A methionine on a helix of ferrous iron transport protein A, from Bacillota, offers a hydrophobic surface that both chains of the starting antibody Fv touch. Around it lie a proline near the N terminus, exposed leucines and several basic side chains.

The target sequence: MPLPIAPAGEELTVKKVLLDDKNKRHFENLGITIGSKITVVSQVGGNVILKVREGRLALDRTQAMKILV

The starting Fv: VH: QVQLVQSGAEVKKPGASVKVSCKAFGYTFDDAFMHWVRQAPGQGLEWVGFIIMGFPFPRYAQKFQGRVTMTRDTSISTAYMELSRLRSDDTAVYYCARLVMHDDGPELSWGQGTMVTVSS VL: DIQMTQSPSSVSASVGDRVTIACQASQYIDKYLNWYQQRPGKAPQLLIYKASTLDSGVPSRFSGSGSGTDFTLTINSLQPEDFATYYCQQDDNSIWTFGGGTKLEIK

The two are predicted to dock like this:
Amino acid sequence: MPLPIAPAGEELTVKKVLLDDKNKRHFENLGITIGSKITVVSQVGGNVILKVREGRLALDRTQAMKILV
Amino acid sequence: QVQLVQSGAEVKKPGASVKVSCKAFGYTFDDAFMHWVRQAPGQGLEWVGFIIMGFPFPRYAQKFQGRVTMTRDTSISTAYMELSRLRSDDTAVYYCARLVMHDDGPELSWGQGTMVTVSS
Amino acid sequence: DIQMTQSPSSVSASVGDRVTIACQASQYIDKYLNWYQQRPGKAPQLLIYKASTLDSGVPSRFSGSGSGTDFTLTINSLQPEDFATYYCQQDDNSIWTFGGGTKLEIK
Repeated sequence: MPLPIAPAGEELTVKKVLLDDKNKRHFENLGITIGSKITVVSQVGGNVILKVREGRLALDRTQAMKILV
Repeated sequence: QVQLVQSGAEVKKPGASVKVSCKAFGYTFDDAFMHWVRQAPGQGLEWVGFIIMGFPFPRYAQKFQGRVTMTRDTSISTAYMELSRLRSDDTAVYYCARLVMHDDGPELSWGQGTMVTVSS
Repeated sequence: DIQMTQSPSSVSASVGDRVTIACQASQYIDKYLNWYQQRPGKAPQLLIYKASTLDSGVPSRFSGSGSGTDFTLTINSLQPEDFATYYCQQDDNSIWTFGGGTKLEIK
């Protein structure tokens, strides 16, 4: 399922990323790759706030919709 | 430019099922969202649902939950929408719409529509 | 479920007129509103996304405004090809909800 549709507070595993090579590298630098464990913390003003490892990230809805869990 | 070609018109009786196909021509099997939208004669647009082409995740409008199934065959770049237990108010043109979310905006293409007529 | 209310349901206007179409969401939707044009017998075509951004190739006489719950499509200096039905559409993470449509007819 696309990340913004997934339940908040639940640890999820990234299954696929629907991005071109440029944006895939960007997400990889943020620690988001196939097999990564991520948790949706909240959705605030068109941003998805997520926990990746020990850090927190904000993605806009368009970016987050491309992450399949 | 991607072109979407849908299967031909269908006439069905109440209680039957219909399966509409939508084949993409041109660029790539990339991970697009294939939406389905219907329009009854003289009426507005109604979203039915979507499926992700490269990852078989369907999402349906609540109204169609339990009656609609969306599938895809990536080897022939084709999406399918099947609607079961048809009734006369399912008479509509059914469109597929292919959405690719680029950083600089959406890329949206529409099929030509498939008329489905449900009559006794 | 979100409801999208368009007004008016129809409007009569002349070539050269300015037309304004309103769309109201039942909940806060930020800028995630699109506008479509549909000519009779044709599939819809995207005009505007994210409330105010024109899609590629759309004439500048079209404009969109609003955020939150209240949105407006404006067509300046109507042309003969603009007589069509217009739909607003909320895009909630690819979950779509259309307004009831506004039919723009030649006077």

All structures and changes in binding described here come from computation, and none is measured in a laboratory. Each round compares a variant with the working design, the best one so far. Numbering runs sequentially along each chain, with no antibody scheme. Binder residues are marked VH or VL, and unmarked residues belong to the target.

## Round 1

What follows from VH I52M in CDR-H2 together with VL N93D in CDR-L3?

The variant is predicted to bind worse and is set aside. VH I52 rests against target P2, and VL N93 against P4 and M65. The variant cannot be placed reliably, so its contacts are unknown. A more flexible chain beside the proline or a charge on a nonpolar patch could each be costly.

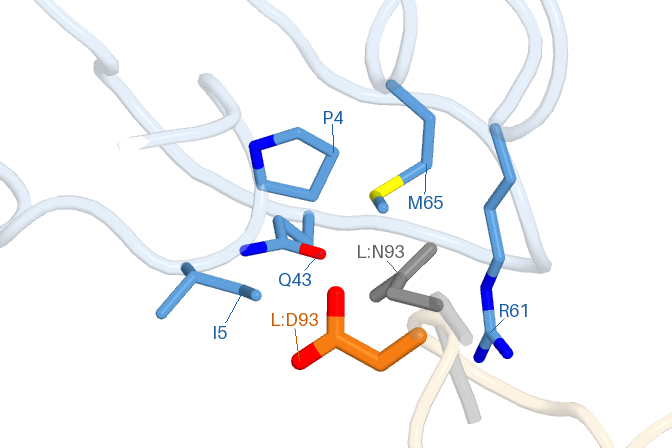
VL N93D overlaid on the earlier pose near target P4 and M65, with the old side chain gray, the new one orange and target residues blue. The close-ups each come from a single predicted structure, whose polar contacts are dashed; only those that persist from model to model count as bonds in the text.

## Round 2

How does the design respond to VH D31Y in CDR-H1 and VL K50I in CDR-L2?

Predicted affinity decreases, and the starting design stays. VH D31 lies against target L18, while VL K50 only grazes T62. Both changes replace a charge with a more hydrophobic group, but without a trustworthy structure the contacts cannot explain the loss.

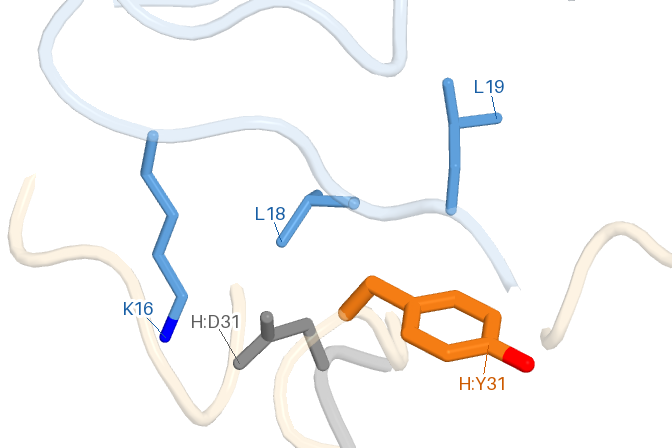
VH D31Y overlaid on the earlier pose beside target K16, L18 and L19.

## Round 3

What if VH D31K is paired with VL Y32W in CDR-L1?

The pair is expected to hurt binding and is dropped. VH D31 touches target L18, and VL Y32 lies across G46 and R61. The new arrangement is uncertain. Lysine may be unwelcome on this basic surface, or tryptophan may be too broad for the tyrosine's place.

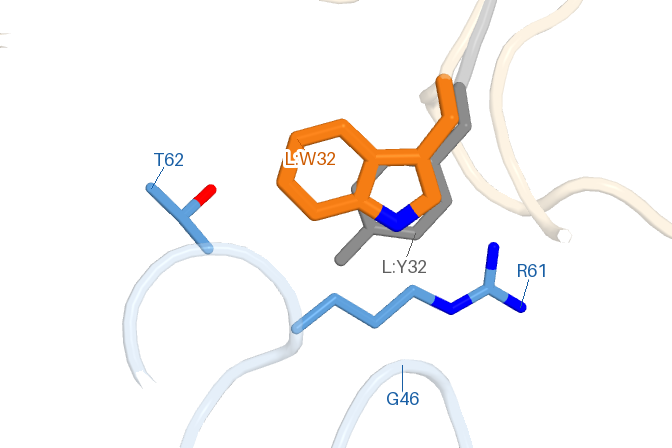
VL Y32W superimposed on the earlier pose near target G46, R61 and T62.

## Round 4

Where do VH D103N in CDR-H3 and VL N93Y lead?

Predicted binding is about unchanged, so neither is kept. VH D103 gives up its salt bridge to target K66, and the asparagine merely brushes T62. VL Y93 retains P4 and M65, adds packing against R61 and hydrogen-bonds to Q43. Elsewhere, VH D31 pairs with K66 and VH F33 reaches P2. Gains and losses plausibly cancel.

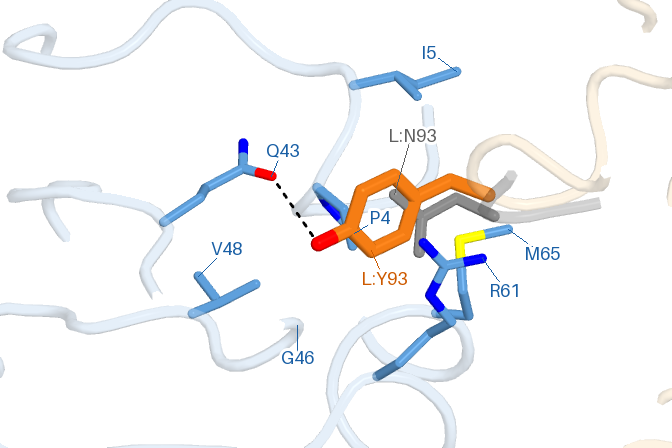
VL N93Y among target P4, Q43, R61 and M65.

## Round 5

How do VH R59K in CDR-H2 and VL Y32N fare?

They are predicted to diminish binding, and both are discarded. VH R59 hardly reaches target I5, whereas VL Y32 covers G46 and R61. No dependable pose emerges, but loss of the ring is the likelier cause, since asparagine offers much less surface to an arginine's long side chain.

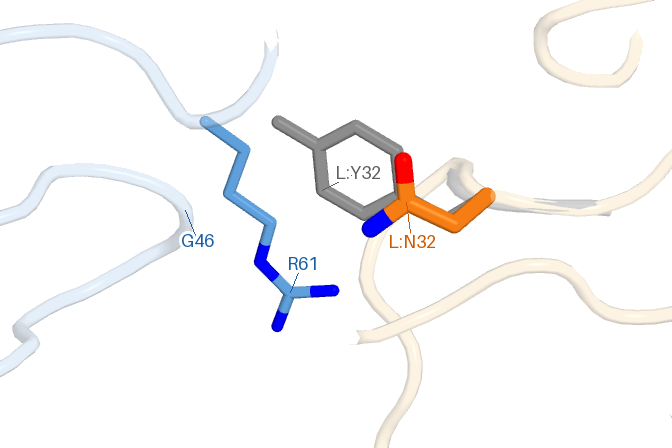
VL Y32N overlaid on the earlier pose beside target G46 and R61.

## Round 6

What happens with VH I52V and VH F57L, both in CDR-H2?

Predicted affinity falls, leaving the working design as it is. VH I52 and VH F57 both press on target P2, and the phenylalanine also meets M1. Shrinking both may leave the proline poorly covered, although the variant's placement is too uncertain to confirm this.

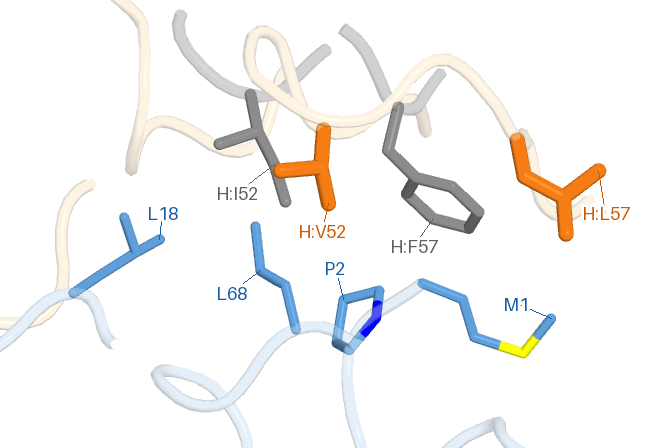
VH I52V and VH F57L near target M1, P2, L18 and L68.

## Round 7

What does VH R59K do alongside VL D30N in CDR-L1?

This variant is predicted to bind better and becomes the working design. VH K59 loses the arginine's faint touch on target I5, and VL N30 skims G45 and G46 just as the aspartate does. VH F33 gains packing against P2. The changed residues' contacts explain little, though a neutral amide may suit the glycine loop's backbone carbonyls better than an acid. The result also points toward VL Y32N as the trouble in round 5.

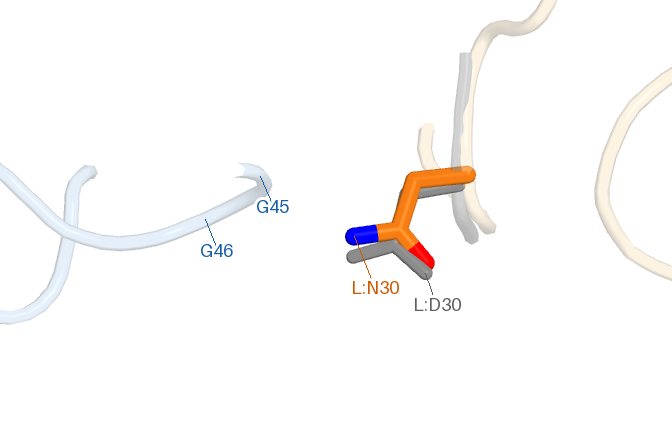
VL D30N beside target G45 and G46.

## Round 8

What comes of VH D31V with VL D92Q in CDR-L3?

Predicted affinity drops sharply, and the pair is rejected. VH D31 sits against target L18, and VL D92 now has only a glancing contact with R61. The variant has no reliable pose. Removing two acids may weaken attraction to the basic site, but their separate effects are unknown.

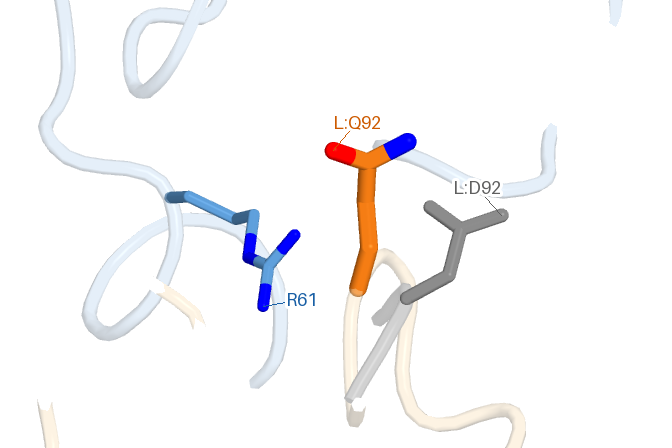
VL D92Q superimposed on the earlier pose near target R61.

## Round 9

How do VH D30V in CDR-H1 and VH M101D in CDR-H3 affect the design?

They are expected to hurt binding badly, so neither is retained. VH D30 forms a salt bridge with target K16. VH M101 lies against T62 and M65 and makes a backbone hydrogen bond to K66. The new contacts are unresolved, but valine cannot keep the salt bridge, and burying aspartate beside M65 would probably carry a cost in lost hydration.

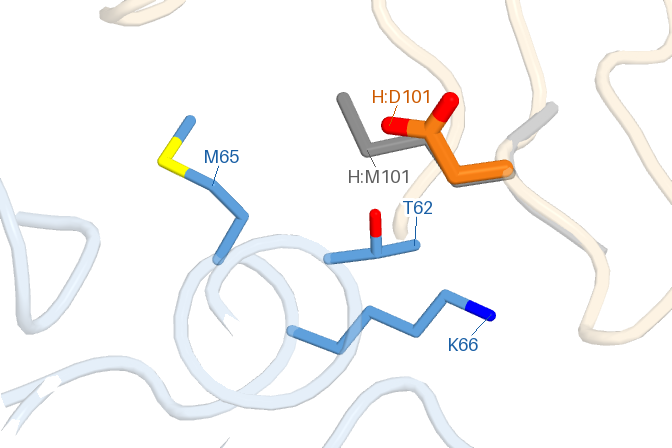
VH M101D overlaid on the earlier pose near target T62, M65 and K66.

## Round 10

What about VL K50S combined with VL D91Q in CDR-L3?

The variant is predicted to bind far worse and is not adopted. VL K50 scarcely meets target T62, but VL D91 holds R61 through both a salt bridge and a backbone hydrogen bond. Neutral glutamine cannot supply that charge pairing, which makes it the stronger suspect, though no credible pose is available as a check.

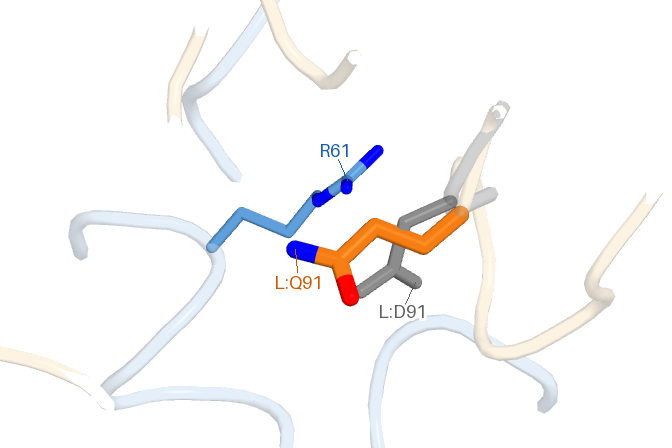
VL D91Q laid over the earlier pose beside target R61.

## Round 11

What is the effect of VH F55I and VH F57Y in CDR-H2?

Modelled binding weakens greatly, and both phenylalanines stay. VH F55 spans target K15, K16 and L68, while VH F57 covers M1 and P2. Where the replacements sit is unclear. Isoleucine may fail to cover the lysines' hydrocarbon stems as a flat ring does, or the tyrosine hydroxyl may lack a partner.

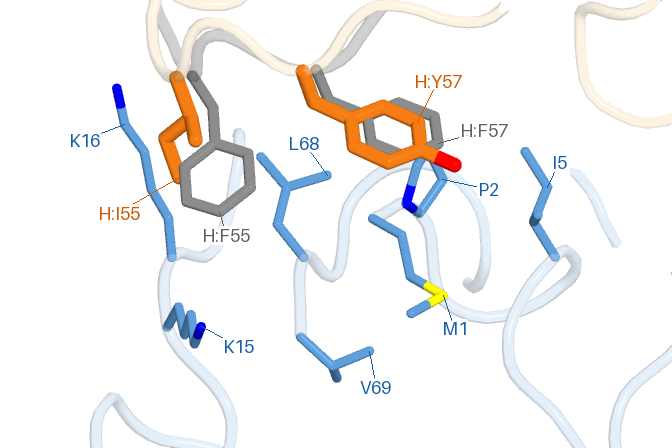
VH F55I and VH F57Y near target M1, P2, K15, K16 and L68.

## Round 12

How does VH F33Y in CDR-H1 perform with VL D92V?

The pair is predicted to boost binding and is carried forward. VH Y33 keeps the ring's contacts with target P2 and M65, adds L18 and hydrogen-bonds to the M65 backbone. VL V92 exchanges a marginal touch on R61 for packing against G45.

Nearby, VH F50 reaches P2, and VH F57 and VH K59 reach I5. The VH D30 salt bridge to K16 disappears, as do the contacts of VL Y32 with G46 and VL N93 with R61. Adding a hydrogen bond while keeping the ring is an appealing explanation, but either change could contribute. An acid at VL position 92 is evidently dispensable here.

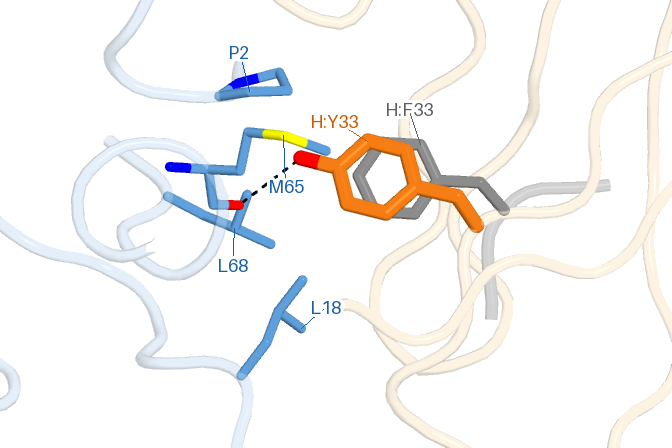
VH F33Y among target P2, L18, M65 and L68.

## Round 13

What results from VH F29T in CDR-H1 and VH M101L?

Predicted affinity increases, and both changes join the working design. VH F29 leans on target L19, whereas the threonine has no consistent contact. VH L101 stays on M65 and packs against K66, giving up T62 and the backbone hydrogen bond. These contacts do not readily explain the gain, though leucine preserves the nonpolar character that aspartate removes in round 9.

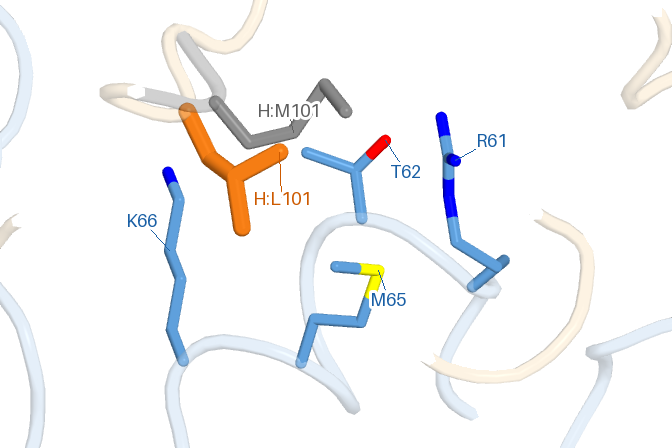
VH M101L beside target R61, T62, M65 and K66.

## Round 14

What happens when VH I52V comes with VH F57W?

Binding is predicted to stay about level, and the working design stands. VH V52 keeps target L68 but trades P2 for L18. VH W57 holds none of the phenylalanine's contacts with M1, P2 and I5. VL N93 gains P4 and I5, while VH L101 loses K66 and VL Y32 loses G45. The interface seems able to compensate, so neither original side chain is indispensable in this setting.

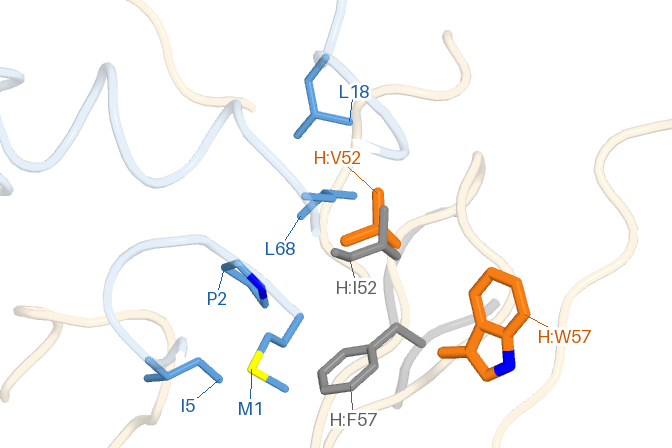
VH I52V and VH F57W near target M1, P2, I5, L18 and L68.

## Round 15

How does the design take VH Y33W with VL I95Y in CDR-L3?

A large loss of binding is predicted, and the changes are left behind. VH W33 still meets target P2 and M65 but loses L18 and the hydrogen bond to the M65 backbone. VL Y95 touches I5, as the isoleucine does.

VH D31 also loses a salt bridge to K16 and a hydrogen bond to the L19 backbone. VH I52 shifts from P2 to L18, VH K59 reaches M1, and VH L101 gains a backbone hydrogen bond to K66. The added bulk at either position may push the polar contacts of CDR-H1 out of alignment.

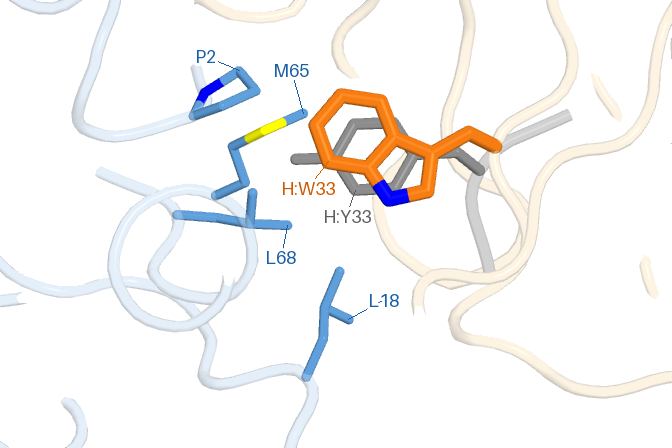
VH Y33W among target P2, L18, M65 and L68.

## Round 16

What do VH G54L in CDR-H2 and VL N30T bring?

Predicted affinity decreases steeply, so neither is kept. VH L54, like the glycine, only brushes target K16. VL T30 still lies against G45 but lacks the asparagine's hydrogen bond to its backbone. VL Y32 gains a hydrogen bond to the R61 backbone, and VL I95 loses I5. The missing bond to G45 may matter, or CDR-H2 may need a backbone shape that glycine adopts more easily.

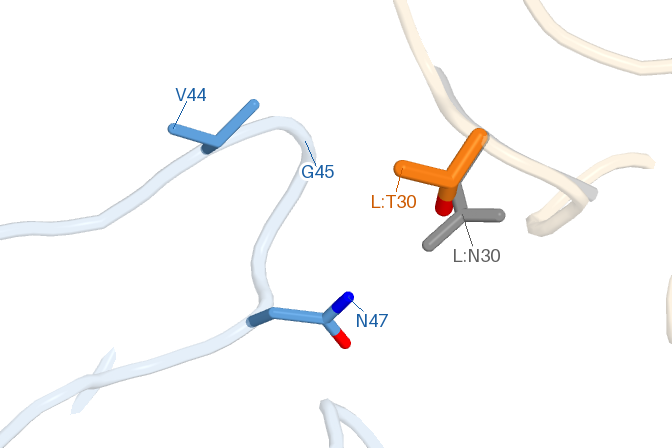
VL N30T beside target V44, G45 and N47.

## What the target wants

The best design overall comes from round 13 and is predicted to bind far better than the start. It carries VH F29T, VH F33Y, VH R59K, VH M101L, VL D30N and VL D92V.

Its sequence: VH: QVQLVQSGAEVKKPGASVKVSCKAFGYTTDDAYMHWVRQAPGQGLEWVGFIIMGFPFPKYAQKFQGRVTMTRDTSISTAYMELSRLRSDDTAVYYCARLVLHDDGPELSWGQGTMVTVSS VL: DIQMTQSPSSVSASVGDRVTIACQASQYINKYLNWYQQRPGKAPQLLIYKASTLDSGVPSRFSGSGSGTDFTLTINSLQPEDFATYYCQQDVNSIWTFGGGTKLEIK

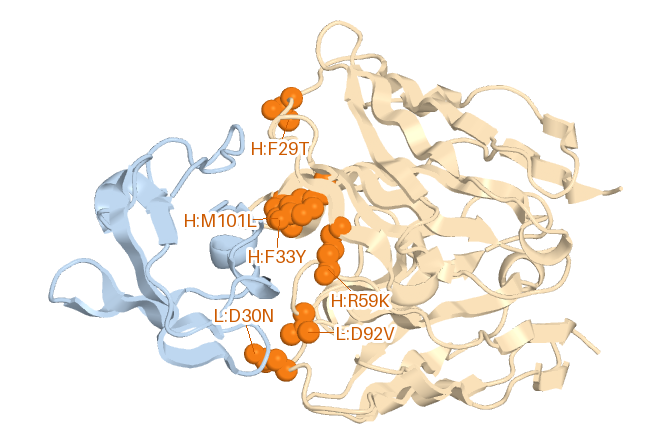
The final complex, with the target pale blue, the binder pale orange and side chains that differ from the start as orange spheres.

The predictions favor a nonpolar core over target P2, M65 and L68. It has tyrosine at VH 33 to pack and reach the M65 backbone, leucine at VH 101, a branched aliphatic residue at VH 52, and phenylalanines at VH 50, VH 55 and VH 57.

Around this core, the favored design meets basic residues with acids: VH D31 pairs with K16, VH D103 with K66, VH D104 with K22 and VL D91 with R61. At the target's G45 loop, it uses an amide at VL 30 for a backbone hydrogen bond, with VL Y28, VL Y32 and VL V92 packed alongside.

Because all changes come in pairs, advice on any single position is an inference. The predictions argue against removing the acids at VH 31 or VL 91, placing an acid at VH 101, replacing VL Y32 or VH F55, and introducing tryptophan at VH 33 or a bulky side chain at VH 54.